# Substitutions in a minibinder against a bacterial CinA C-terminal domain-containing protein

The target is a bacterial CinA C-terminal domain-containing protein, possibly one domain of it.

Target sequence: MSETDFRSLCEKVFAHLAARDLRLVTVESCTGGMICAALTDIAGSSSVIEGGLVTYSNALKNSAAGVPEETLVRYGAVSEETAQAMAEGALCHAADASVAVSVTGIAGPDGGSADKPVGTVCFGLAIFPGKAISERHIFSGDRAAVRNATVRHALEMVLKV

Starting binder: MEEVKRYVREQIAKIKNPLILESFKKKAEALFKMHEENPGMTEGELMRLAKDLWFYFAKNARL

Structure prediction before any mutation:
Amino acid sequence: MSETDFRSLCEKVFAHLAARDLRLVTVESCTGGMICAALTDIAGSSSVIEGGLVTYSNALKNSAAGVPEETLVRYGAVSEETAQAMAEGALCHAADASVAVSVTGIAGPDGGSADKPVGTVCFGLAIFPGKAISERHIFSGDRAAVRNATVRHALEMVLKV
Amino acid sequence: MEEVKRYVREQIAKIKNPLILESFKKKAEALFKMHEENPGMTEGELMRLAKDLWFYFAKNARL
Repeated sequence: MSETDFRSLCEKVFAHLAARDLRLVTVESCTGGMICAALTDIAGSSSVIEGGLVTYSNALKNSAAGVPEETLVRYGAVSEETAQAMAEGALCHAADASVAVSVTGIAGPDGGSADKPVGTVCFGLAIFPGKAISERHIFSGDRAAVRNATVRHALEMVLKV
Repeated sequence: MEEVKRYVREQIAKIKNPLILESFKKKAEALFKMHEENPGMTEGELMRLAKDLWFYFAKNARL
């Protein structure tokens, strides 16, 4: 985990969501639960954080987060389409959540391709009511650096809600 | 308003998963509260939001 930057960033996320009466659910793949862990490490986080899903496999993305199988077949697990569906599905399954942030990517060292090199991470952000958005980024560095950059960016996306 | 409430009830009947049902009901209720708190929101806009909510669930939830 990164040092004080994640704690400070998570405290900003809490203040931001609390001020807007919003509750957050996370849906993680490549980060393995790191986003939810960082958020829930802070005392009092249960007032704002609904919880998190760790949908590491395609089967779990479908069964737990409601990602349509057609989306996974057509676009792959690491795609803006899949990230958006992960976030949208989490809002459906988490009755008390009003914001969902999702991440799916290739942290490496293996798994990259020409189209989706190692470091490719897609993000989803769903807000109820409203439409979901997605982003695609390519982060540099080793597996840990990609995972840490993913956590930071996901938290920064929530701050812009 | 009665038309939108009827629409929501019709979709509720299609949901067999109790966790999804609870989630849909809570979010539908939030839309009705938004309408109550914003008199400028038309019933047509509320109906559109209710239809968007249902399609969102039909696409992304295990009903």

All structures and binding effects described here are computed predictions, not measurements.

## 1. L31→V and F57→L

Predicted affinity with L31→V and F57→L is severely compromised. In the starting design, our first parent, L31 on binder helix 2 rests against target F128, and F57 on helix 3 against target C92. The mutant cannot be placed reliably on the target. The smaller side chains may underfill this hydrophobic contact, though neither substitution can be blamed alone. The parent stays.

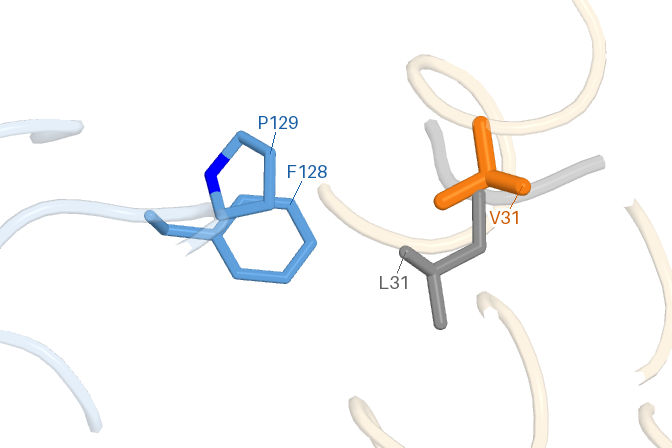
L31→V near target F128 and P129, with the old side chain gray, the new one orange and target residues blue. Each close-up shows one of several predicted models, with close polar atoms joined by dashes; the discussion ignores those that don't recur across predictions.

## 2. R48→E

In this model, R48→E appears to leave the binder about as good at binding as the parent. Neither side chain at this helix 3 position touches the target consistently, which probably explains why reversing the charge is tolerated. Elsewhere, binder Y56 trades packing against target L91 and C92 for hydrogen bonds to the backbone of G130 and A132. R48 is retained.

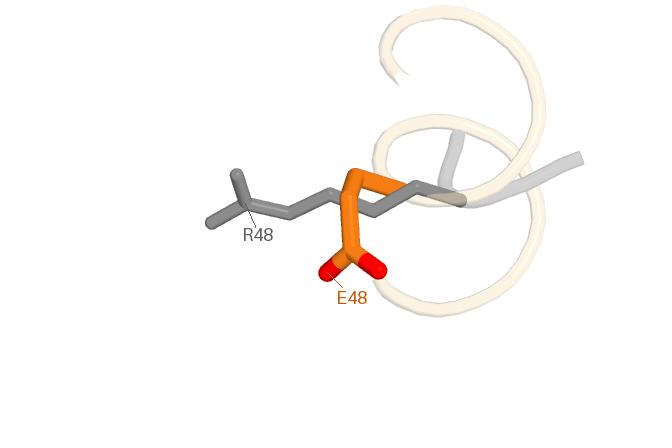
R48→E, with no target residue near enough to be drawn.

## 3. Y56→F

In the Y56→F mutant, binding is predicted to be about as strong as in the parent. Phenylalanine preserves helix 3's contact with target E88, L91 and C92, so the tyrosine hydroxyl seems dispensable. The salt bridge from binder K59 to target E88 disappears without evident cost. The parent is unchanged.

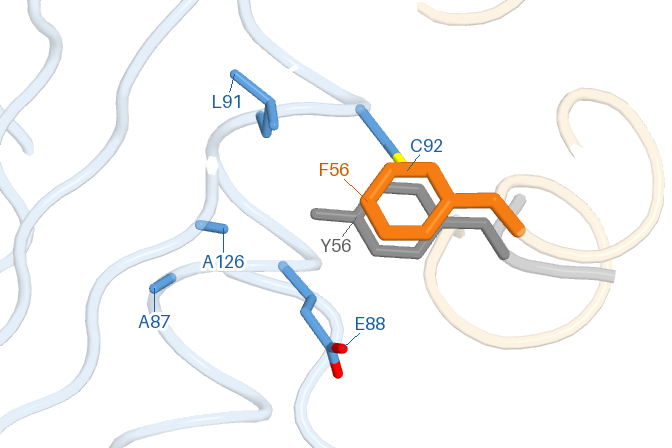
Y56→F beside target E88, L91 and C92.

## 4. S23→P

Computed affinity falls with S23→P. On helix 2, serine hydrogen-bonds to the backbone of target C92, whereas proline only rests against C92, H93 and A95. Binder K27 also loses its hydrogen bond to target A95, and binder K59 its salt bridge. Proline cannot donate a hydrogen bond and may disturb the helix near K27. The substitution is dropped.

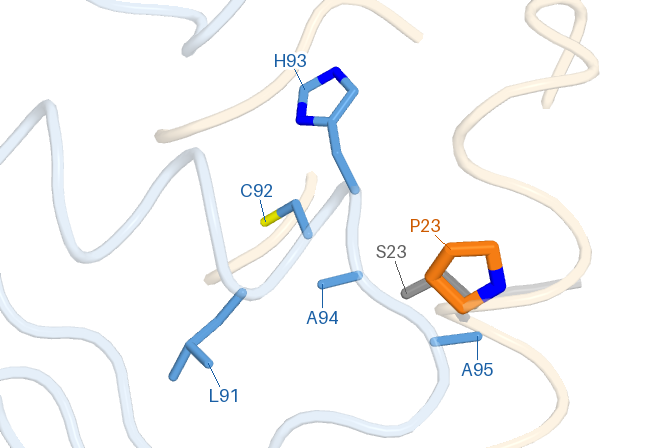
S23→P beside target C92, H93 and A95.

## 5. K27→H and A61→L

Together, K27→H and A61→L appear to leave the modelled binder far worse at binding. In the parent, K27 on helix 2 hydrogen-bonds to the backbone of target L91, A94, A95 and A97 and lies against F128, while A61 in the binder's terminal loop touches target C92. The mutant has no dependable bound structure. Histidine lacks lysine's reach and is usually uncharged, a plausible cause, but the bulkier leucine could contribute. Neither is kept.

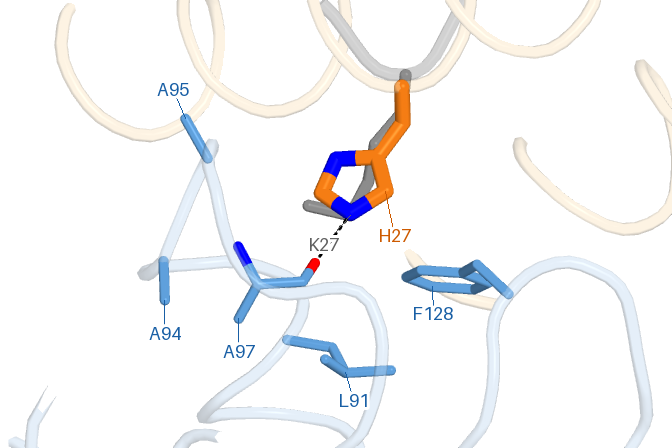
K27→H among target L91, A94, A95, A97 and F128.

## 6. A30→G and L53→M

With A30→G and L53→M, predicted binding roughly matches the parent's. A30 on helix 2 only grazes target F128, so glycine has little contact to lose. On helix 3, methionine takes over leucine's contact with the same ring, suggesting that either hydrophobic side chain serves. The parent stands.

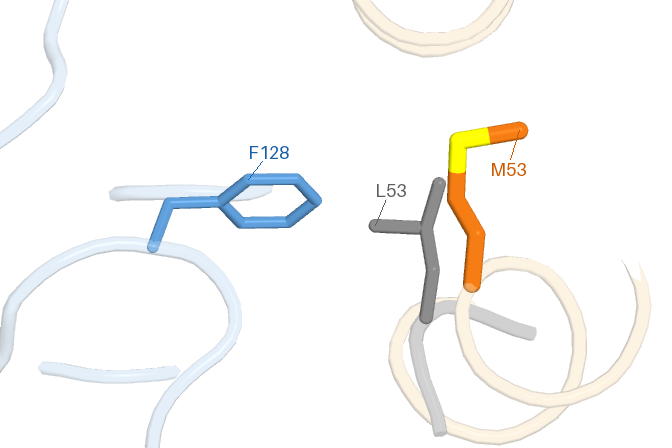
L53→M beside target F128.

## 7. A61→G and R62→N

Predicted affinity improves with A61→G and R62→N, both in the terminal loop. Binder R62 hydrogen-bonds to target N62 and the backbone of S63; the asparagine replacing it instead lies against target H93 and hydrogen-bonds to it. Glycine only brushes target C92 and H93. Elsewhere, binder D52 gains a salt bridge to target K131, and binder Y56 shifts from target L91 and C92 to the backbone of G130 and A132.

Glycine's flexibility may help the shorter polar side chain settle on H93, but their contributions cannot be separated. This mutant becomes the parent.

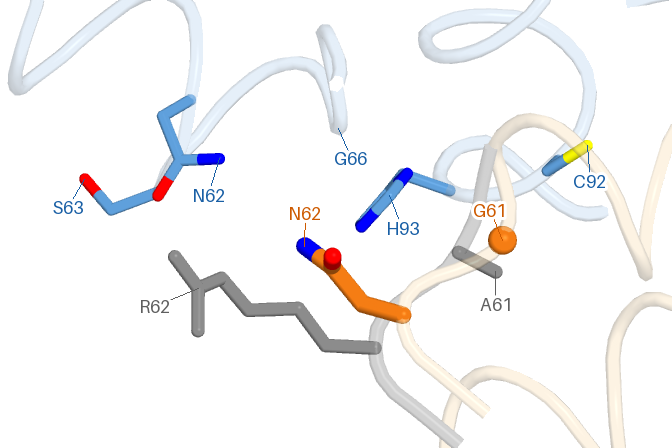
A61→G and R62→N near target N62, S63, C92 and H93.

## 8. K27→T

In this model, K27→T leaves the binder much worse at binding, and no trustworthy bound arrangement emerges. This time the lysine is replaced alone. Its long chain can carry a positive amino group to the backbone carbonyl oxygens of target L91, A94, A95 and A97, an anchoring role that short, neutral threonine presumably cannot fill. K27 stays.

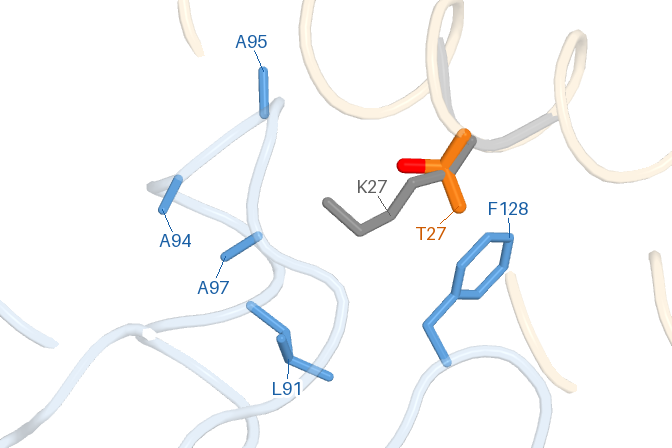
K27→T, laid onto the parent's pose, near target L91, A94, A95, A97 and F128.

## 9. N60→H

In the N60→H mutant, binding is predicted to be stronger than in the parent. Asparagine, at the end of helix 3, simply touches target E88. Histidine fits against target G66, A85, E88 and G89 and hydrogen-bonds to E88 and the G66 backbone, while its own backbone bonds to target H93.

A ring offering both a flat surface and polar nitrogens seems to suit this patch of mostly small residues. Binder K59 also gains contact with target P68, although binder D52 loses its salt bridge and Y56 its hydrogen bonds. H60 is carried forward.

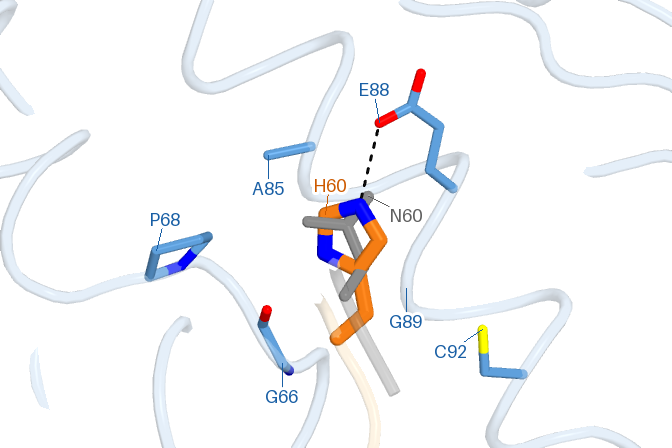
N60→H among target G66, P68, A85, E88 and G89.

## 10. S23→H

Modelled affinity is reduced by S23→H. Histidine keeps the hydrogen bond to the target C92 backbone and adds contact with H93. However, binder I20 loses target H93, and binder K27 loses its hold on target L91. The larger side chain probably crowds its neighbours, so the parent keeps serine.

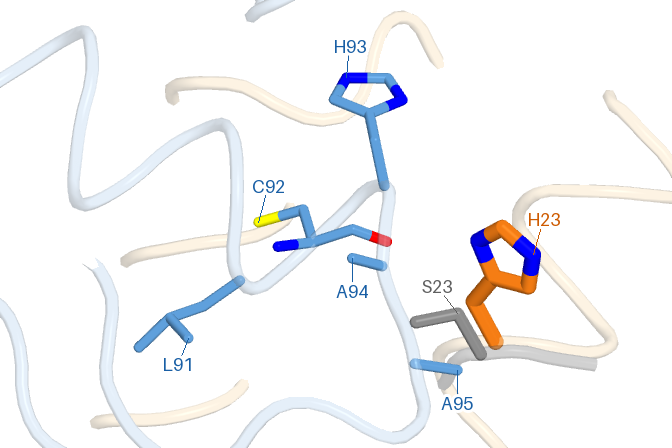
S23→H beside target L91, C92, H93 and A95.

## 11. S23→T

S23→T appears, in this model, to make the binder worse at binding. Threonine touches target C92 and A95 but, despite its hydroxyl, misses serine's hydrogen bond. Binder K27 again loses its bond to the target L91 backbone. Even an extra methyl group seems too much here, and the substitution is discarded.

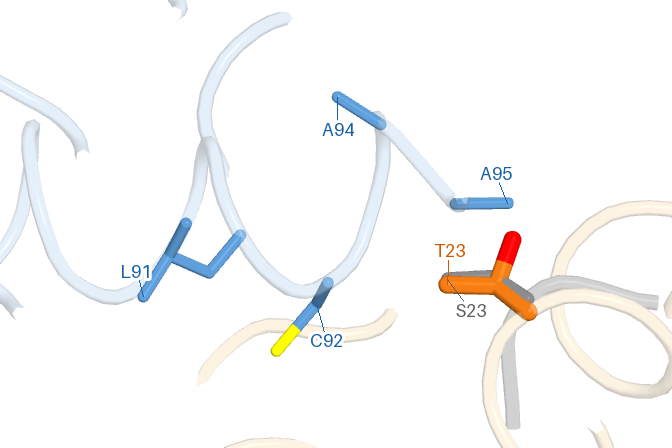
S23→T beside target L91, C92, A94 and A95.

## 12. I20→K and K27→W

With I20→K and K27→W, binding is expected to be far weaker than in the parent. On helix 2, the parent's I20 leans on target H93 and its K27 grips the target backbone; the mutant finds no convincing position. Tryptophan cannot mimic lysine's compact charged tip, which may suffice to explain the loss, although the effect of K20 is unknown. Both are set aside.

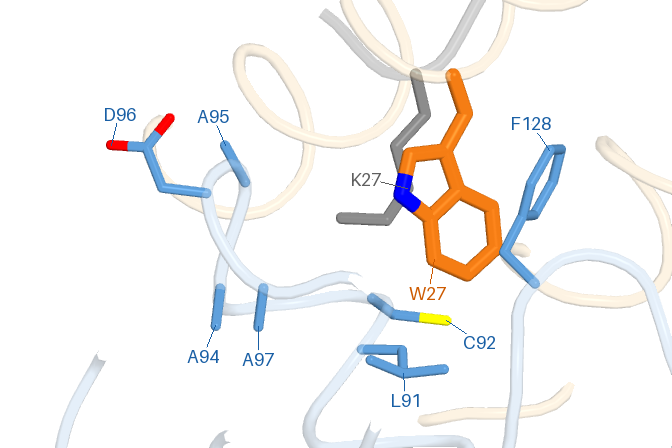
K27→W among target L91, A94, A95, A97 and F128.

## 13. K26→E

Predicted affinity is compromised by K26→E. This helix 2 lysine forms a salt bridge with target D96. Glutamate touches target A95 but puts a negative charge beside D96, so attraction likely turns into repulsion. The parent keeps K26.

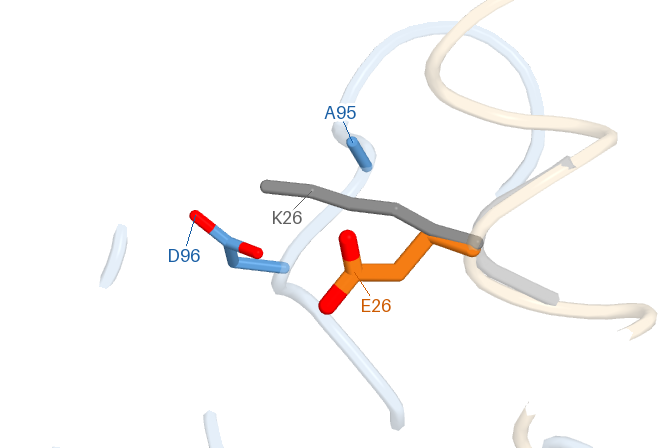
K26→E beside target A95 and D96.

## 14. E22→R and S23→A

In this model, E22→R with S23→A leaves binding neither clearly better nor worse. E22 on helix 2 has no lasting target contact, whereas arginine forms a salt bridge with target D96. Alanine still touches target A95 but gives up the hydrogen bond to C92. Either alanine is small enough to be tolerated, or the new bridge offsets a loss. Neither is adopted.

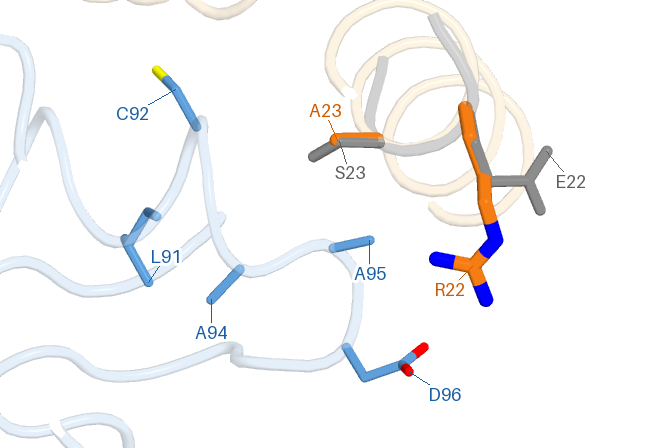
E22→R and S23→A near target C92, A95 and D96.

## 15. I20→L and Y56→M

The mutant with I20→L and Y56→M is computed to bind about as strongly as the parent. Leucine keeps contact with target H93 and adds C92. Methionine reaches target L91 and C92 as well as E88, tyrosine's only partner in this parent. The added hydrophobic contact brings no apparent net benefit, and the parent remains.

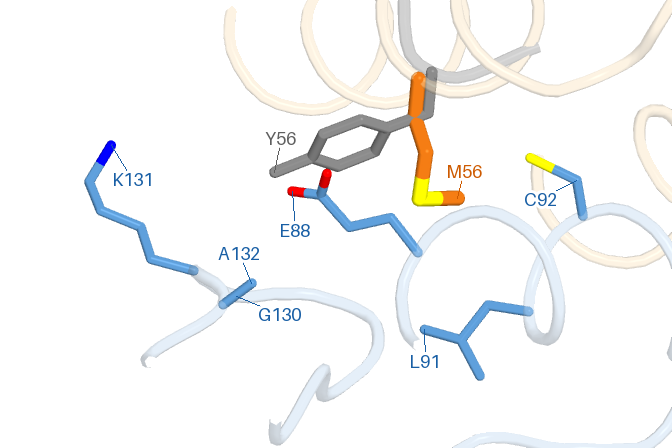
Y56→M near target E88, L91, C92 and G130.

## 16. K27→I and H60→W

Predicted affinity drops sharply with K27→I and H60→W. Both original side chains hydrogen-bond to the target, and without them no reliable complex is modelled. Isoleucine's side chain cannot bond to backbone carbonyls, and tryptophan may be too large near target G66 and G89. Since replacing K27 alone can cause such a drop, this says little about position 60. Neither is kept.

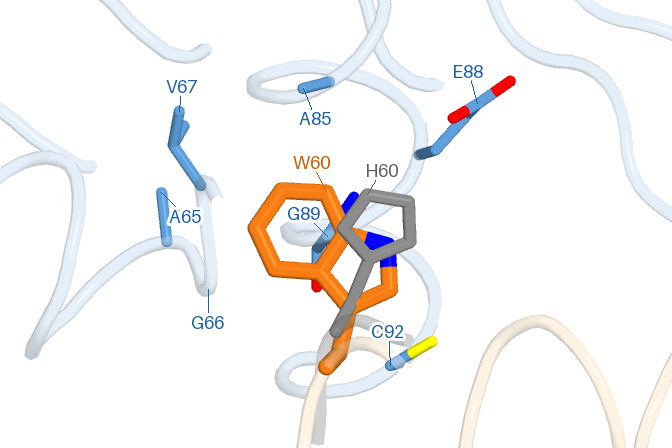
H60→W, laid onto the parent's pose, near target G66, A85, E88 and G89.

## 17. I20→V and L53→M

I20→V with L53→M appears to leave modelled binding essentially unchanged. Valine only skims target C92 and H93, loosening the contact isoleucine makes with H93, while methionine again preserves contact with target F128. Both positions seem to accept conservative hydrophobic replacements. The parent stays.

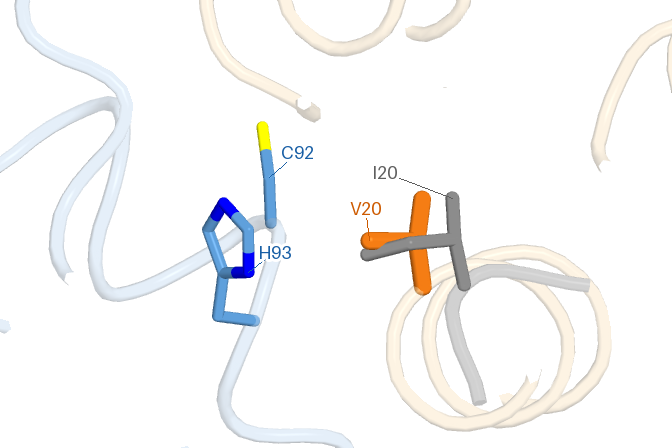
I20→V near target C92 and H93.

## 18. A30→V

In the A30→V mutant, predicted binding is about level with the parent's. Alanine already rests against target F128 in this parent, and valine does the same without reaching anything new. The extra bulk seems tolerated but unproductive, and A30 remains.

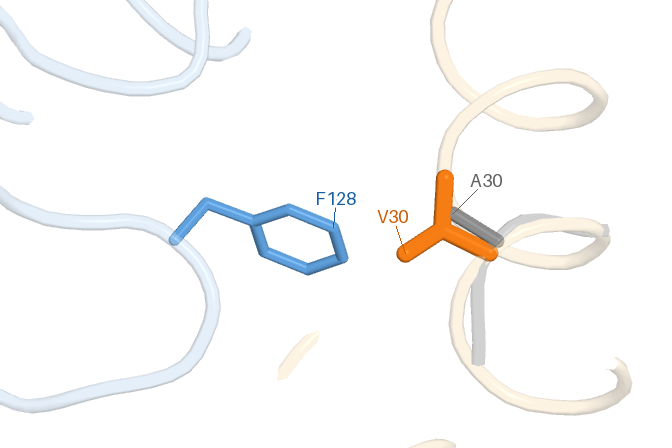
A30→V beside target F128.

## 19. Y56→R

Computed affinity is improved by Y56→R. Where tyrosine touches only target E88, arginine lies along E88, L91 and C92, forms a salt bridge with E88, and hydrogen-bonds to the backbone of I127 and G130. Binder N62 also gains a hydrogen bond to the backbone of target N62.

Phenylalanine and methionine make similar packing contacts in earlier mutants without a gain, so the benefit probably comes from arginine's charged, hydrogen-donating tip. R56 is kept.

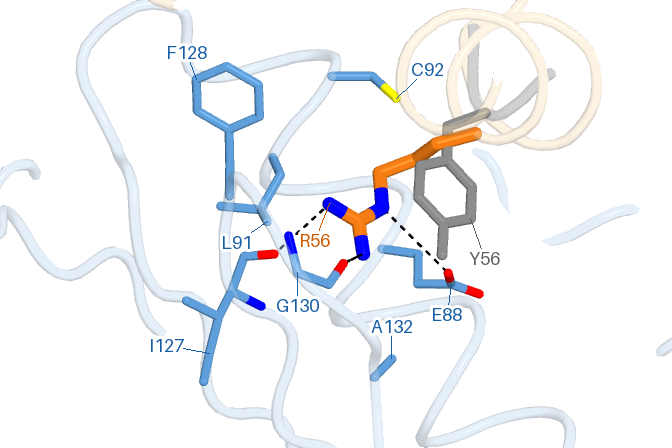
Y56→R among target E88, L91, C92, I127 and G130.

## The resulting design and what the target favors

The best design carries Y56→R, N60→H, A61→G and R62→N. It is predicted to bind far better than the starting design, with a confidently modelled interface.

Final binder: MEEVKRYVREQIAKIKNPLILESFKKKAEALFKMHEENPGMTEGELMRLAKDLWFRFAKHGNL

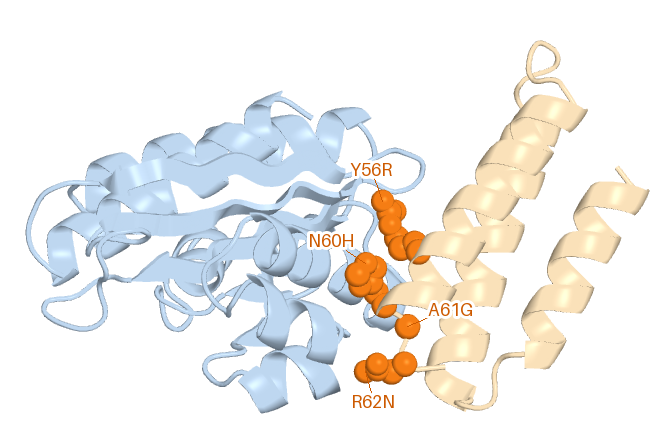
The final complex, with the target pale blue, the binder pale orange and side chains that differ from the start as orange spheres.

On binder helix 2, the predictions favor lysine at position 27 above all, bonded to the backbone of target L91, A94, A95 and A97. Every mutant lacking it suffers a large predicted loss, though only threonine is tested alone. Position 23 favors a small residue: serine works and alanine may, while proline, histidine and threonine each disturb K27's bonding and are best avoided. Position 26 favors a positive charge over a negative one opposite target D96.

Around target F128 and P129, the modelled interface uses hydrophobic side chains at binder positions 30, 31, 34 and 53. Positions 30 and 53 allow some variation, as does position 20 beside target H93, but the swaps tried there bring no gain. The predictions argue against shrinking binder L31 and F57 together.

The predicted gains come from the end of helix 3 and the loop beyond it: arginine at 56 and histidine at 60, each engaging target E88 and nearby backbone, and the glycine–asparagine pair at 61 and 62 beside target H93. Here the predictions favor side chains that both fit against the surface and hydrogen-bond to it over those that only add hydrophobic contact.